# Two helices against a tryptophan-lined groove

The most distinctive feature of this site is a tryptophan, the last of three on a helix near the end of the target chain. Its broad, flat ring is mostly greasy, but its edge carries one N-H group that can hydrogen-bond. A binder can therefore meet it with nonpolar bulk, a polar partner, or both.

The target is a J domain-containing protein from Mycosphaerellaceae. The binder is an 82-residue miniprotein that lays two helices across the site. Structures and outcomes alike were computed: each effect comes from a structure prediction model's scoring of the interface, and none has been tested at the bench.

Target sequence: MQALNRPHTAVLSQGPESMTPPEGSNQARALPEEGFFRLVSLDTDSADDVELYNRMKIEAAAGLQRLSQSVGNEDPSEEAFRAEILSIYQDASSQTRSVYDRGALRVDGAMTDNWVIRWLLWQAMHQPNGR

Starting binder sequence: MSRRRRRRRRRLLREFLEEYEEFSRELEERYEQFFRELEEASLSGGDREKLLRPYERRYRWMKRFLDSMYRALRQLLRREEQ

Folding the sequences together gives this model.
């Protein structure tokens, strides 16, 4: 079973044929990835760090697919987002988890949110056109 | 040493938050322009709604992600300024 396959086509195929969605246009502003790398102490010129980032993207894409399946056509609740953030963290490799640790937001010592993982989830959602 | 690294991280976080805010604002403006262009294409009201609905849902998801990330970054910045 391919749990990493996304039911992604339905969203793209529903758009007007002659119109380009804003995030897919040639004029779309790029995500500020360079600033992100600096914040999490990854180097854009390091092949190892770029590969680690690519693995983080894969893990988040799998989580987005799970979240999409669980909510179907409804909008996800904040509780659903946080549950998936924790699931991504729990399932992460040791190398990717070390970067996610830098994004942990904690209440009473327990991680309740993770801004690094939120960035990756947003990036996965943003990419429906920008593959 | 630790104090210097904390100050640099705070500055980088503020700069990143500004870039993120501008990115979010520009994406919102492009979606608004996109919706205006669809309306100007002279589609019938009922047909127009059917074409717009998937894009409105997509925009709501994008907006929610943008807002939640912004809130998380603001929380992180507050902690760094303590």
């Amino acid at each position: 079973m391919q749990a990493l396959n996304r039911p992604h086509t339905a969203v793209l195929s529903q758009g007007p044929e002659s119109m380009t969605p804003p995030e897919g246009s040639n004029q779309a502003r790029a995500l500020p990835e360079e600033g992100f790398f600096r914040l999490v102490s990854l180097d854009t010129d390091s092949a190892d760090d770029v590969e680690l980032y690519n693995r983080m993207k894969i893990e988040a894409a799998a989580g987005l697919q799970r979240l999409s399946q669980s909510v179907g056509n409804e909008d996800p609740s904040e509780e659903a987002f946080r549950a998936e953030i924790l699931s991504i963290y729990q399932d992460a490799s040791s190398q990717t988890r070390s970067v996610y640790d830098r994004g942990a937001l904690r209440v009473d010592g327990a991680m309740t949110d993770n801004w690094v993982i939120r960035w990756l989830l947003w990036q996965a959602m943003h990419q429906p056109n920008g593959r | 040493m630790s104090r210097r690294r904390r100050r640099r991280r705070r500055r980088l976080l503020r700069e990143f938050l500004e870039e993120y805010e501008e990115f979010s604002r520009e994406l919102e403006e492009r979606y608004e322009q996109f919706f205006r262009e669809l309306e100007e294409a002279s589609l019938s009201g009922g047909d127009r709604e059917k074409l717009l609905r998937p894009y409105e849902r997509r925009y709501r998801w994008m907006k929610r992600f943008l807002d939640s990330m912004y809130r998380a970054l603001r929380q992180l910045l507050r902690r760094e300024e303590q």

The tryptophan described above is target Trp122. In the starting model, binder Phe23, Phe65 and Leu66 all lay against it. Binder Glu22 and Glu26 paired with target Arg29, and binder Arg58 paired with target Glu23.

## The central aromatics and the proline loop

The first trial combined three substitutions: Phe16 to Trp and Arg30 to Glu on helix 1, and Phe65 to Thr on helix 2. Together they appeared to compromise predicted binding, and the starting design was kept. Phe16 had touched target Pro32, Gly35, Phe36, Leu39 and Trp119; Trp16 kept only Leu39. Thr65 lost the pocket of Leu64, Phe81, Leu121, Trp122 and Met125, meeting Arg118 and Trp119 instead. Residue 30 exchanged Ala28 for a faint touch on Ser25. The whole binder shifted, perhaps because small, polar threonine filled the greasy pocket poorly, but the three effects cannot be separated.

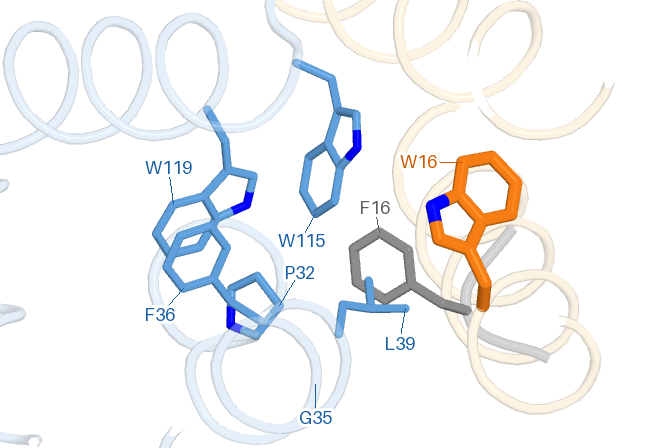
Binder Phe16 to Trp, with target Pro32, Gly35, Phe36, Leu39, Trp115 and Trp119 in blue, the old side chain in gray and the new one in orange. Here and below, any dashes link polar atoms that lie close in one sampled model; the text counts only contacts that most of the models share.

The next trial made one substitution, Tyr55 to Glu, near the start of helix 2. With it applied to the binder, predicted binding stayed flat, and the best design so far was unchanged. Tyr55 had rested on target Pro21; Glu55 gave that up and sat near target Glu23, which carries the same charge. That would usually be unfavorable, so the flat result suggests a tolerant position at the edge.

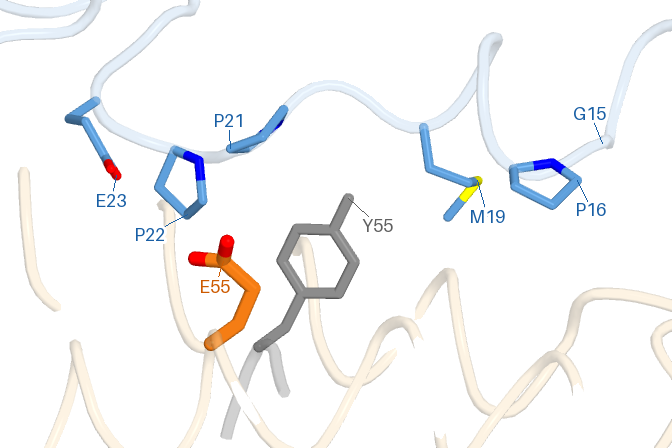
Binder Tyr55 to Glu, shown with target Gly15, Pro16, Met19, Pro21, Pro22 and Glu23.

Tyr55 to Gln, when placed in the best design so far, left predicted binding where it was, so it was not carried forward. Gln55 still touched target Pro21, although binder Leu27 lost Glu23 and binder Arg64 lost Phe81. An uncharged polar side chain seems to serve about as well here as the aromatic ring.

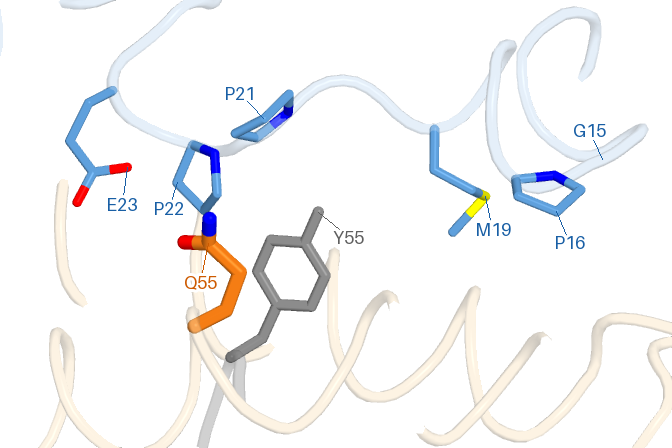
Binder Tyr55 to Gln, shown with target Gly15, Pro16, Met19, Pro21, Pro22 and Glu23.

## Across both helices

A change was made to the binder at three places: Tyr20 to Phe, Arg58 to Phe and Leu66 to Met. The predicted outcome for binding was a large decline, and the substitutions were dropped. Tyr20 had only grazed target Trp122, and Leu66 had lain against it. Arg58 had more to lose: contact with Pro21 and a salt bridge to Glu23, which uncharged phenylalanine cannot form. That loss may have contributed, but the model found no placement it could trust, so no new contacts can be read.

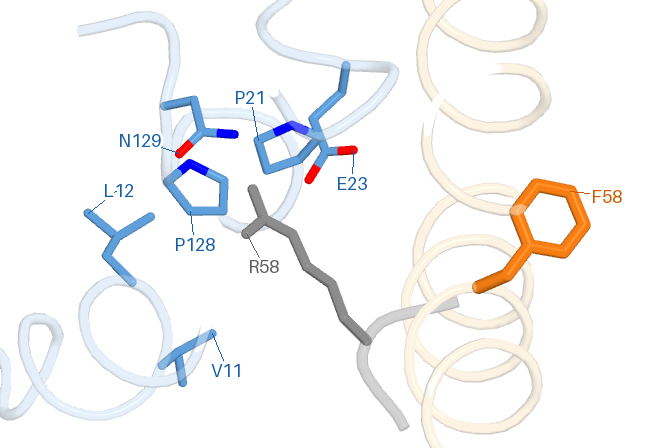
Binder Arg58 to Phe, laid onto the earlier design's pose, with target Val11, Leu12, Pro21, Glu23, Pro128 and Asn129.

The following trial joined Arg30 to Thr, Phe34 to Ala and Arg60 to Asn. The set appeared to compromise predicted binding, leaving the best design so far in place. On helix 1, Arg30 had touched target Ala28, and Phe34 had covered Met19, Thr20, Pro21 and Pro22. On helix 2, Arg60 had held a salt bridge to Asp75. Alanine offers far less nonpolar surface than phenylalanine, a plausible contributor. Again the predicted placement was unreliable, and no single substitution can be blamed.

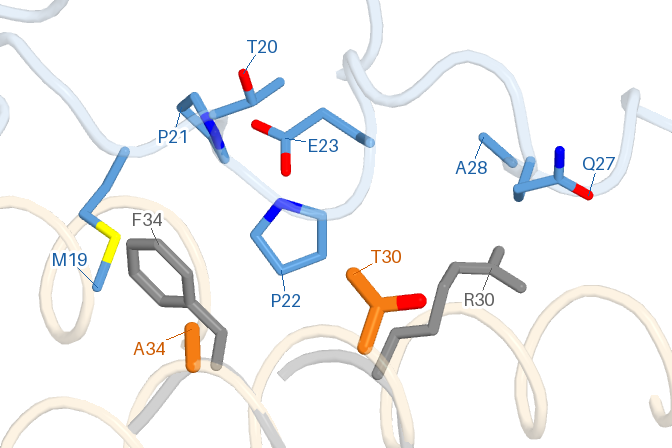
Binder Arg30 to Thr and Phe34 to Ala, laid onto the earlier design's pose, with target Met19, Thr20, Pro21, Pro22, Glu23, Gln27 and Ala28.

With Phe23 to Leu, Met69 to Ile and Leu76 to Gln applied together, predicted binding went down, and the previous design stood. Phe23 had reached target Arg29, Ala30, Leu31, Trp122 and His126; Met69 had lain on Trp115, Arg118 and Trp119; Leu76 had met Trp115. Polar glutamine is a doubtful partner for that last ring. Without a dependable placement for the variant, however, the cause remains open.

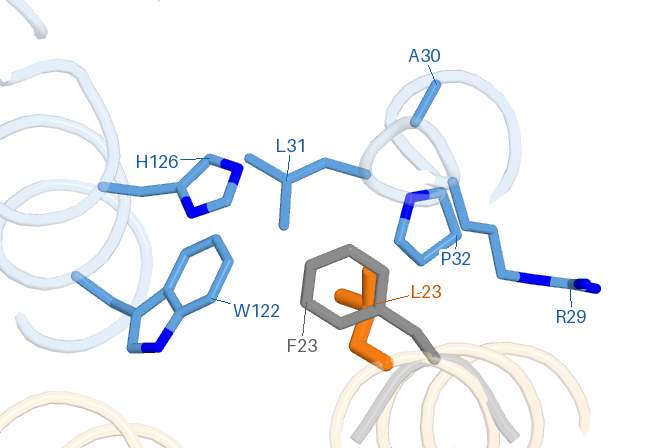
Binder Phe23 to Leu, laid onto the earlier design's pose, with target Arg29, Ala30, Leu31, Pro32, Trp122 and His126.

Gln75 to Asn, near the end of helix 2, left predicted binding where it was when placed in the best design so far, which did not change. Neither side chain held a steady contact with the target. Elsewhere, binder Met62 gained Trp122 and binder Phe34 lost Pro21. Swapping one uncharged polar residue for a slightly shorter one would be expected to matter little here.

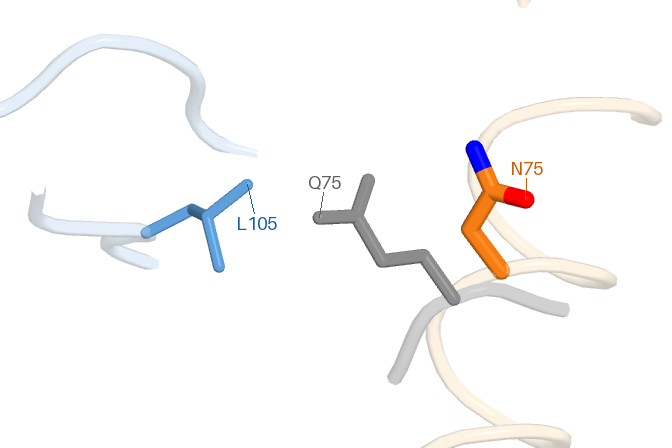
Binder Gln75 to Asn, shown with target Leu105.

## The greasy pocket and its rim

A single change was made in the middle of helix 2: Phe65 to Tyr. The predicted outcome for binding was a decline, and phenylalanine was retained. Tyr65 kept target Phe81, Trp122 and Met125 and gained Arg118, including a hydrogen bond to its backbone, but lost Leu64 and Leu121. Binder Arg60 also lost its salt bridge to Asp75. The added polar hydroxyl may suit this largely nonpolar pocket poorly.

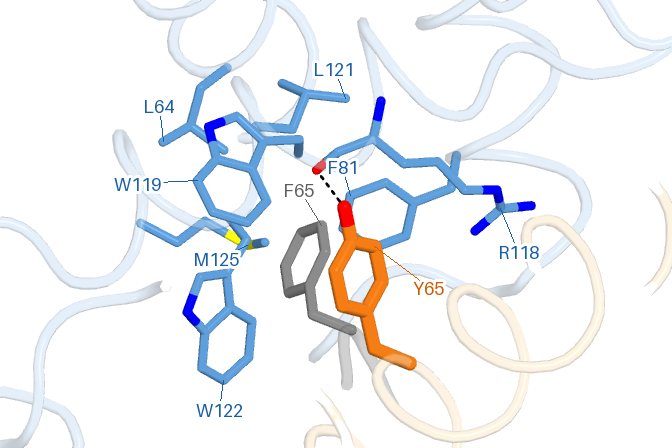
Binder Phe65 to Tyr, shown with target Leu64, Phe81, Arg118, Trp119, Leu121, Trp122 and Met125.

Arg9 to Phe, near the start of helix 1, appeared to boost predicted binding and became the new best design so far. Arg9 had made only glancing contact with target Leu39, Arg102 and Trp115, whereas Phe9 settled against Leu39. Two contacts disappeared elsewhere, Phe34 with Pro21 and Met62 with Met125. A nonpolar ring is a more natural partner for leucine than a charged side chain, which may explain the gain.

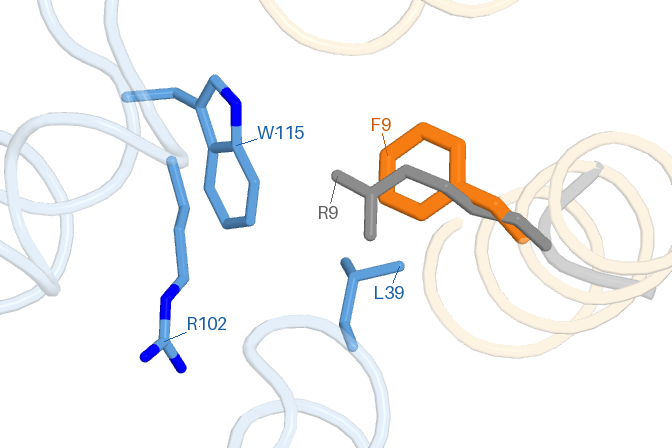
Binder Arg9 to Phe, shown with target Leu39, Arg102 and Trp115.

Onto that design went Glu22 to Asp, Arg58 to Lys and Trp61 to Asp. With all three applied, predicted binding went down sharply, and none was kept. Asp22 barely reached target Arg29. Lys58 preserved the salt bridge to Glu23 but lost a hydrogen bond to the backbone of Met125. Trp61 had covered Leu67, Pro76 and Met125; Asp61 lost them and sat near Asp75. Placing negative charge beside negative charge is a likely part of the problem, though the trial does not isolate it.

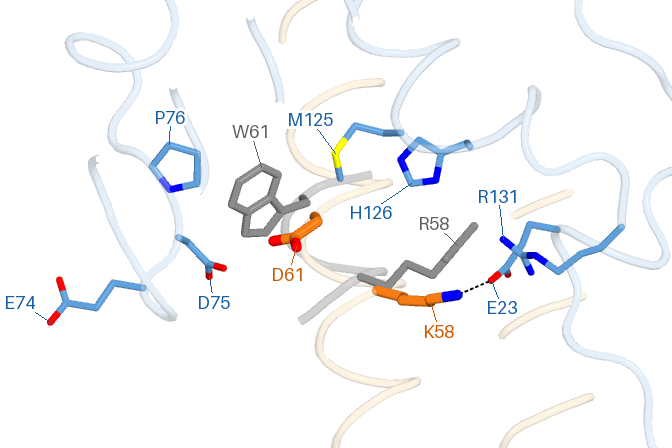
Binder Trp61 to Asp and Arg58 to Lys, shown with target Glu23, Glu74, Asp75, Pro76, Met125, His126 and Arg131.

## The far end of helix 2 and the Arg29 corner

Leu76 to Tyr, when placed in the best design so far, shifted predicted binding unfavorably, and leucine stayed. Tyr76 kept target Trp115, added Leu105 and formed a hydrogen bond to the backbone of Arg102. Binder Phe23, Trp61 and Phe65 each gained a contact too. On contacts alone this looks like an advance, so they do not explain the decline.

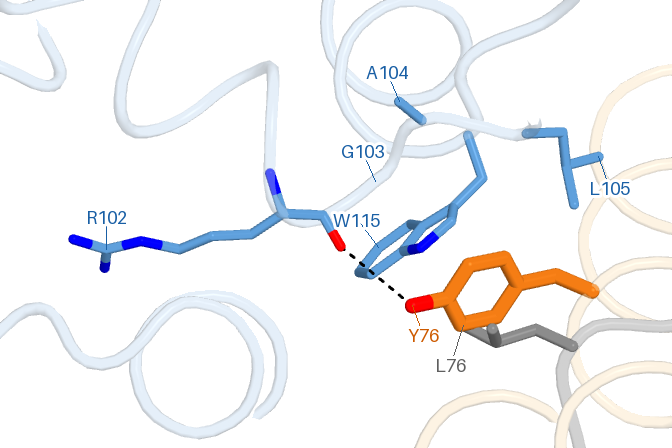
Binder Leu76 to Tyr, shown with target Arg102, Gly103, Ala104, Leu105 and Trp115.

A change was made to helix 1: Phe23 to Glu. The predicted outcome for binding was a decline, and the best design so far was kept. Phe23 had packed against target Arg29, Ala30, Leu31 and Trp122; Glu23 touched only Pro32. Neighboring binder residues Glu22 and Glu26 also lost their contacts with Arg29. A charged side chain probably cannot replace the nonpolar cover of the ring.

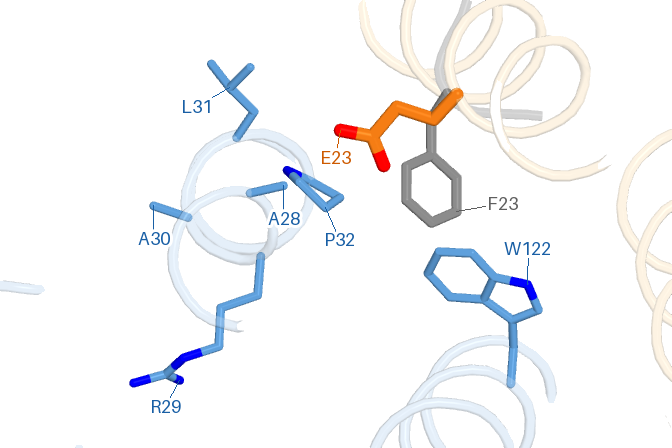
Binder Phe23 to Glu, shown with target Ala28, Arg29, Ala30, Leu31, Pro32 and Trp122.

Trp61 to Phe, tested alone on helix 2, appeared to compromise predicted binding and was not adopted. Phe61 kept target Pro76 and Met125 and gained Phe81, but lost Leu67. The smaller ring may have covered the surface less fully in this setting.

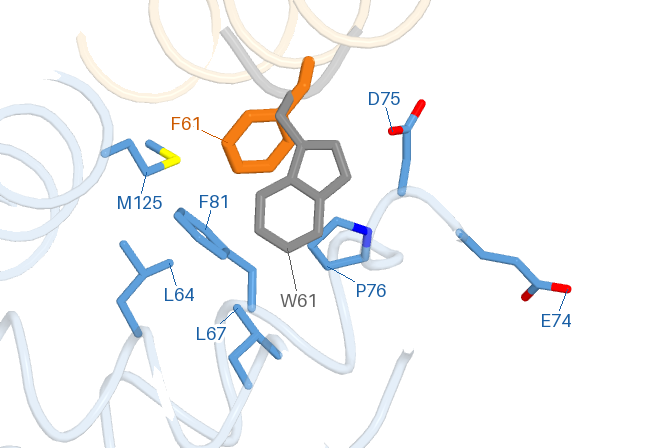
Binder Trp61 to Phe, shown with target Leu64, Leu67, Glu74, Asp75, Pro76, Phe81 and Met125.

## Around Trp122 and along the helix edges

With Leu66 to Thr applied to helix 2, predicted binding went up, and this became the new best design so far. Leu66 no longer had a steady target contact in the design being modified. Thr66 formed a hydrogen bond with target Trp122, and binder Tyr20 gained both a hydrogen bond and packing there. Losses were Arg30 with Ala28 and Met69 with Trp115. A small polar residue may suit the tryptophan's polar edge.

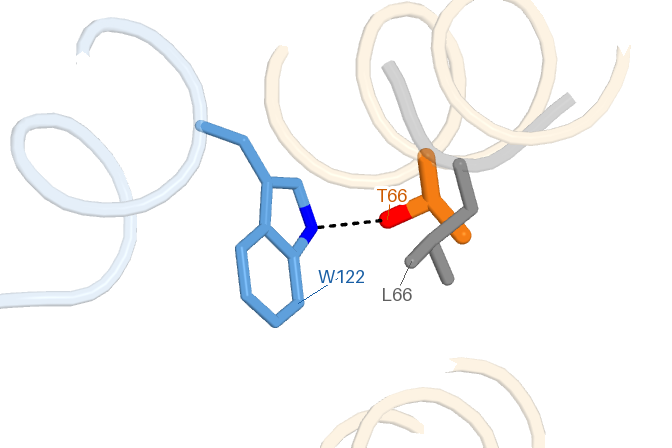
Binder Leu66 to Thr, shown with target Trp122.

Glu29 to Arg, when placed in this new design, left predicted binding where it was and was not carried forward. Glu29 had touched target Pro22, while Arg29 of the binder held no steady contact. Nearby, binder Arg30 gained Glu17. Even reversing the charge had no clear effect, which suggests that this position on helix 1 is peripheral.

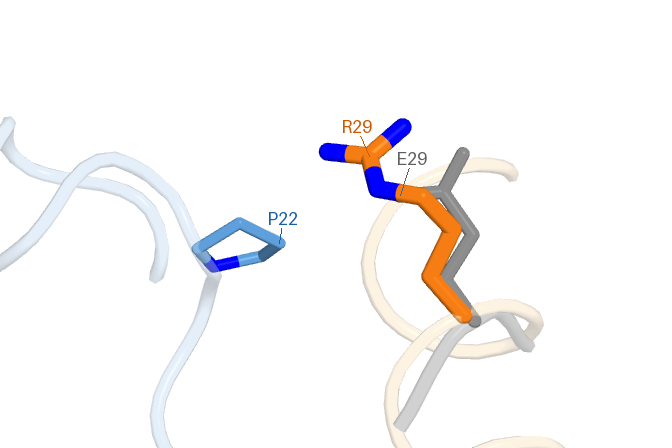
Binder Glu29 to Arg, shown with target Pro22.

A change was made at three places: Gln33 to Glu, Trp61 to Phe and Met69 to Leu. The predicted outcome for binding was an improvement, and all three were carried forward. Glu33 lost contact with target Met19. Phe61 kept Ser68, Val71, Pro76 and Met125 but gave up Leu64, Leu67 and a hydrogen bond to Asp75. Leu69 held Arg118 and Trp119 and added Trp122, while binder Phe65 gained Leu67. The extra nonpolar contact may have helped, but the credit cannot be divided.

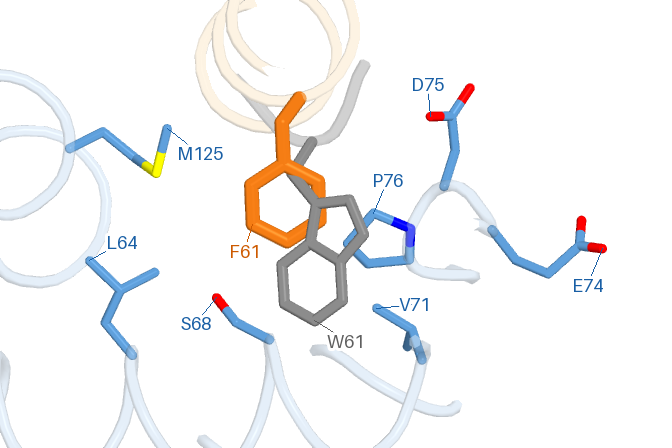
Binder Trp61 to Phe, shown with target Leu64, Ser68, Val71, Glu74, Asp75, Pro76 and Met125.

## The assembled interface

That last design was the overall best, predicted to bind far better than the start. It carries Arg9 to Phe, Gln33 to Glu, Trp61 to Phe, Leu66 to Thr and Met69 to Leu.

Final binder sequence: MSRRRRRRFRRLLREFLEEYEEFSRELEERYEEFFRELEEASLSGGDREKLLRPYERRYRFMKRFTDSLYRALRQLLRREEQ

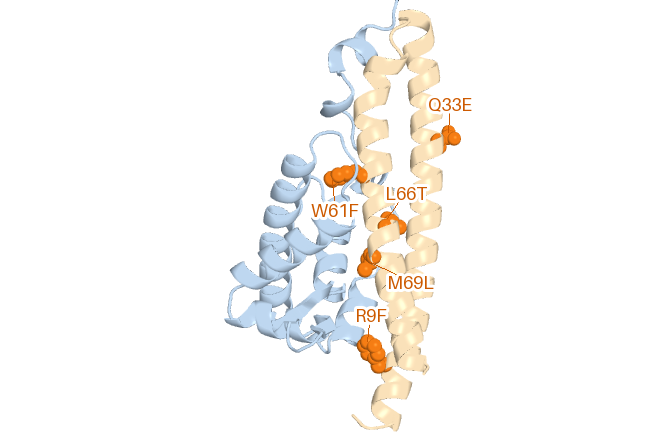
The whole final complex, with the target in pale blue, the binder in pale orange and the side chains that differ from the start as orange spheres.

## What this target wants from a binder

The predictions favor nonpolar bulk at the center. Phenylalanine at binder position 65 fills the pocket around target Leu64, Phe81, Leu121, Trp122 and Met125; tyrosine alone was worse. Phenylalanine at 23 covers Arg29 through Pro32 and Trp122, and glutamate alone was worse. Phe16 spans Pro32 to Trp119, though its replacement was tried only in company. Phe9 adds useful cover on Leu39.

Near Trp122, threonine at 66 was favored, with Tyr20 close by. Leucine at 69 belongs to the final set, but its own effect is unknown. At 76, leucine was favored over tyrosine. Position 61 depends on context: phenylalanine was worse alone in one design, yet part of an improvement in a later one.

At the rim, opposite charges make sensible pairs: binder Glu22 and Glu26 with target Arg29, and binder Arg58 with target Glu23. Their individual worth was not isolated. Positions 29, 55 and 75 tolerated the changes tried.

The main things to avoid are charge where Phe23 sits and added polarity where Phe65 sits. Aspartate at 61, near target Asp75, also looks risky, although it was tested only alongside other substitutions. New contacts alone are not enough, as tyrosine at 76 showed.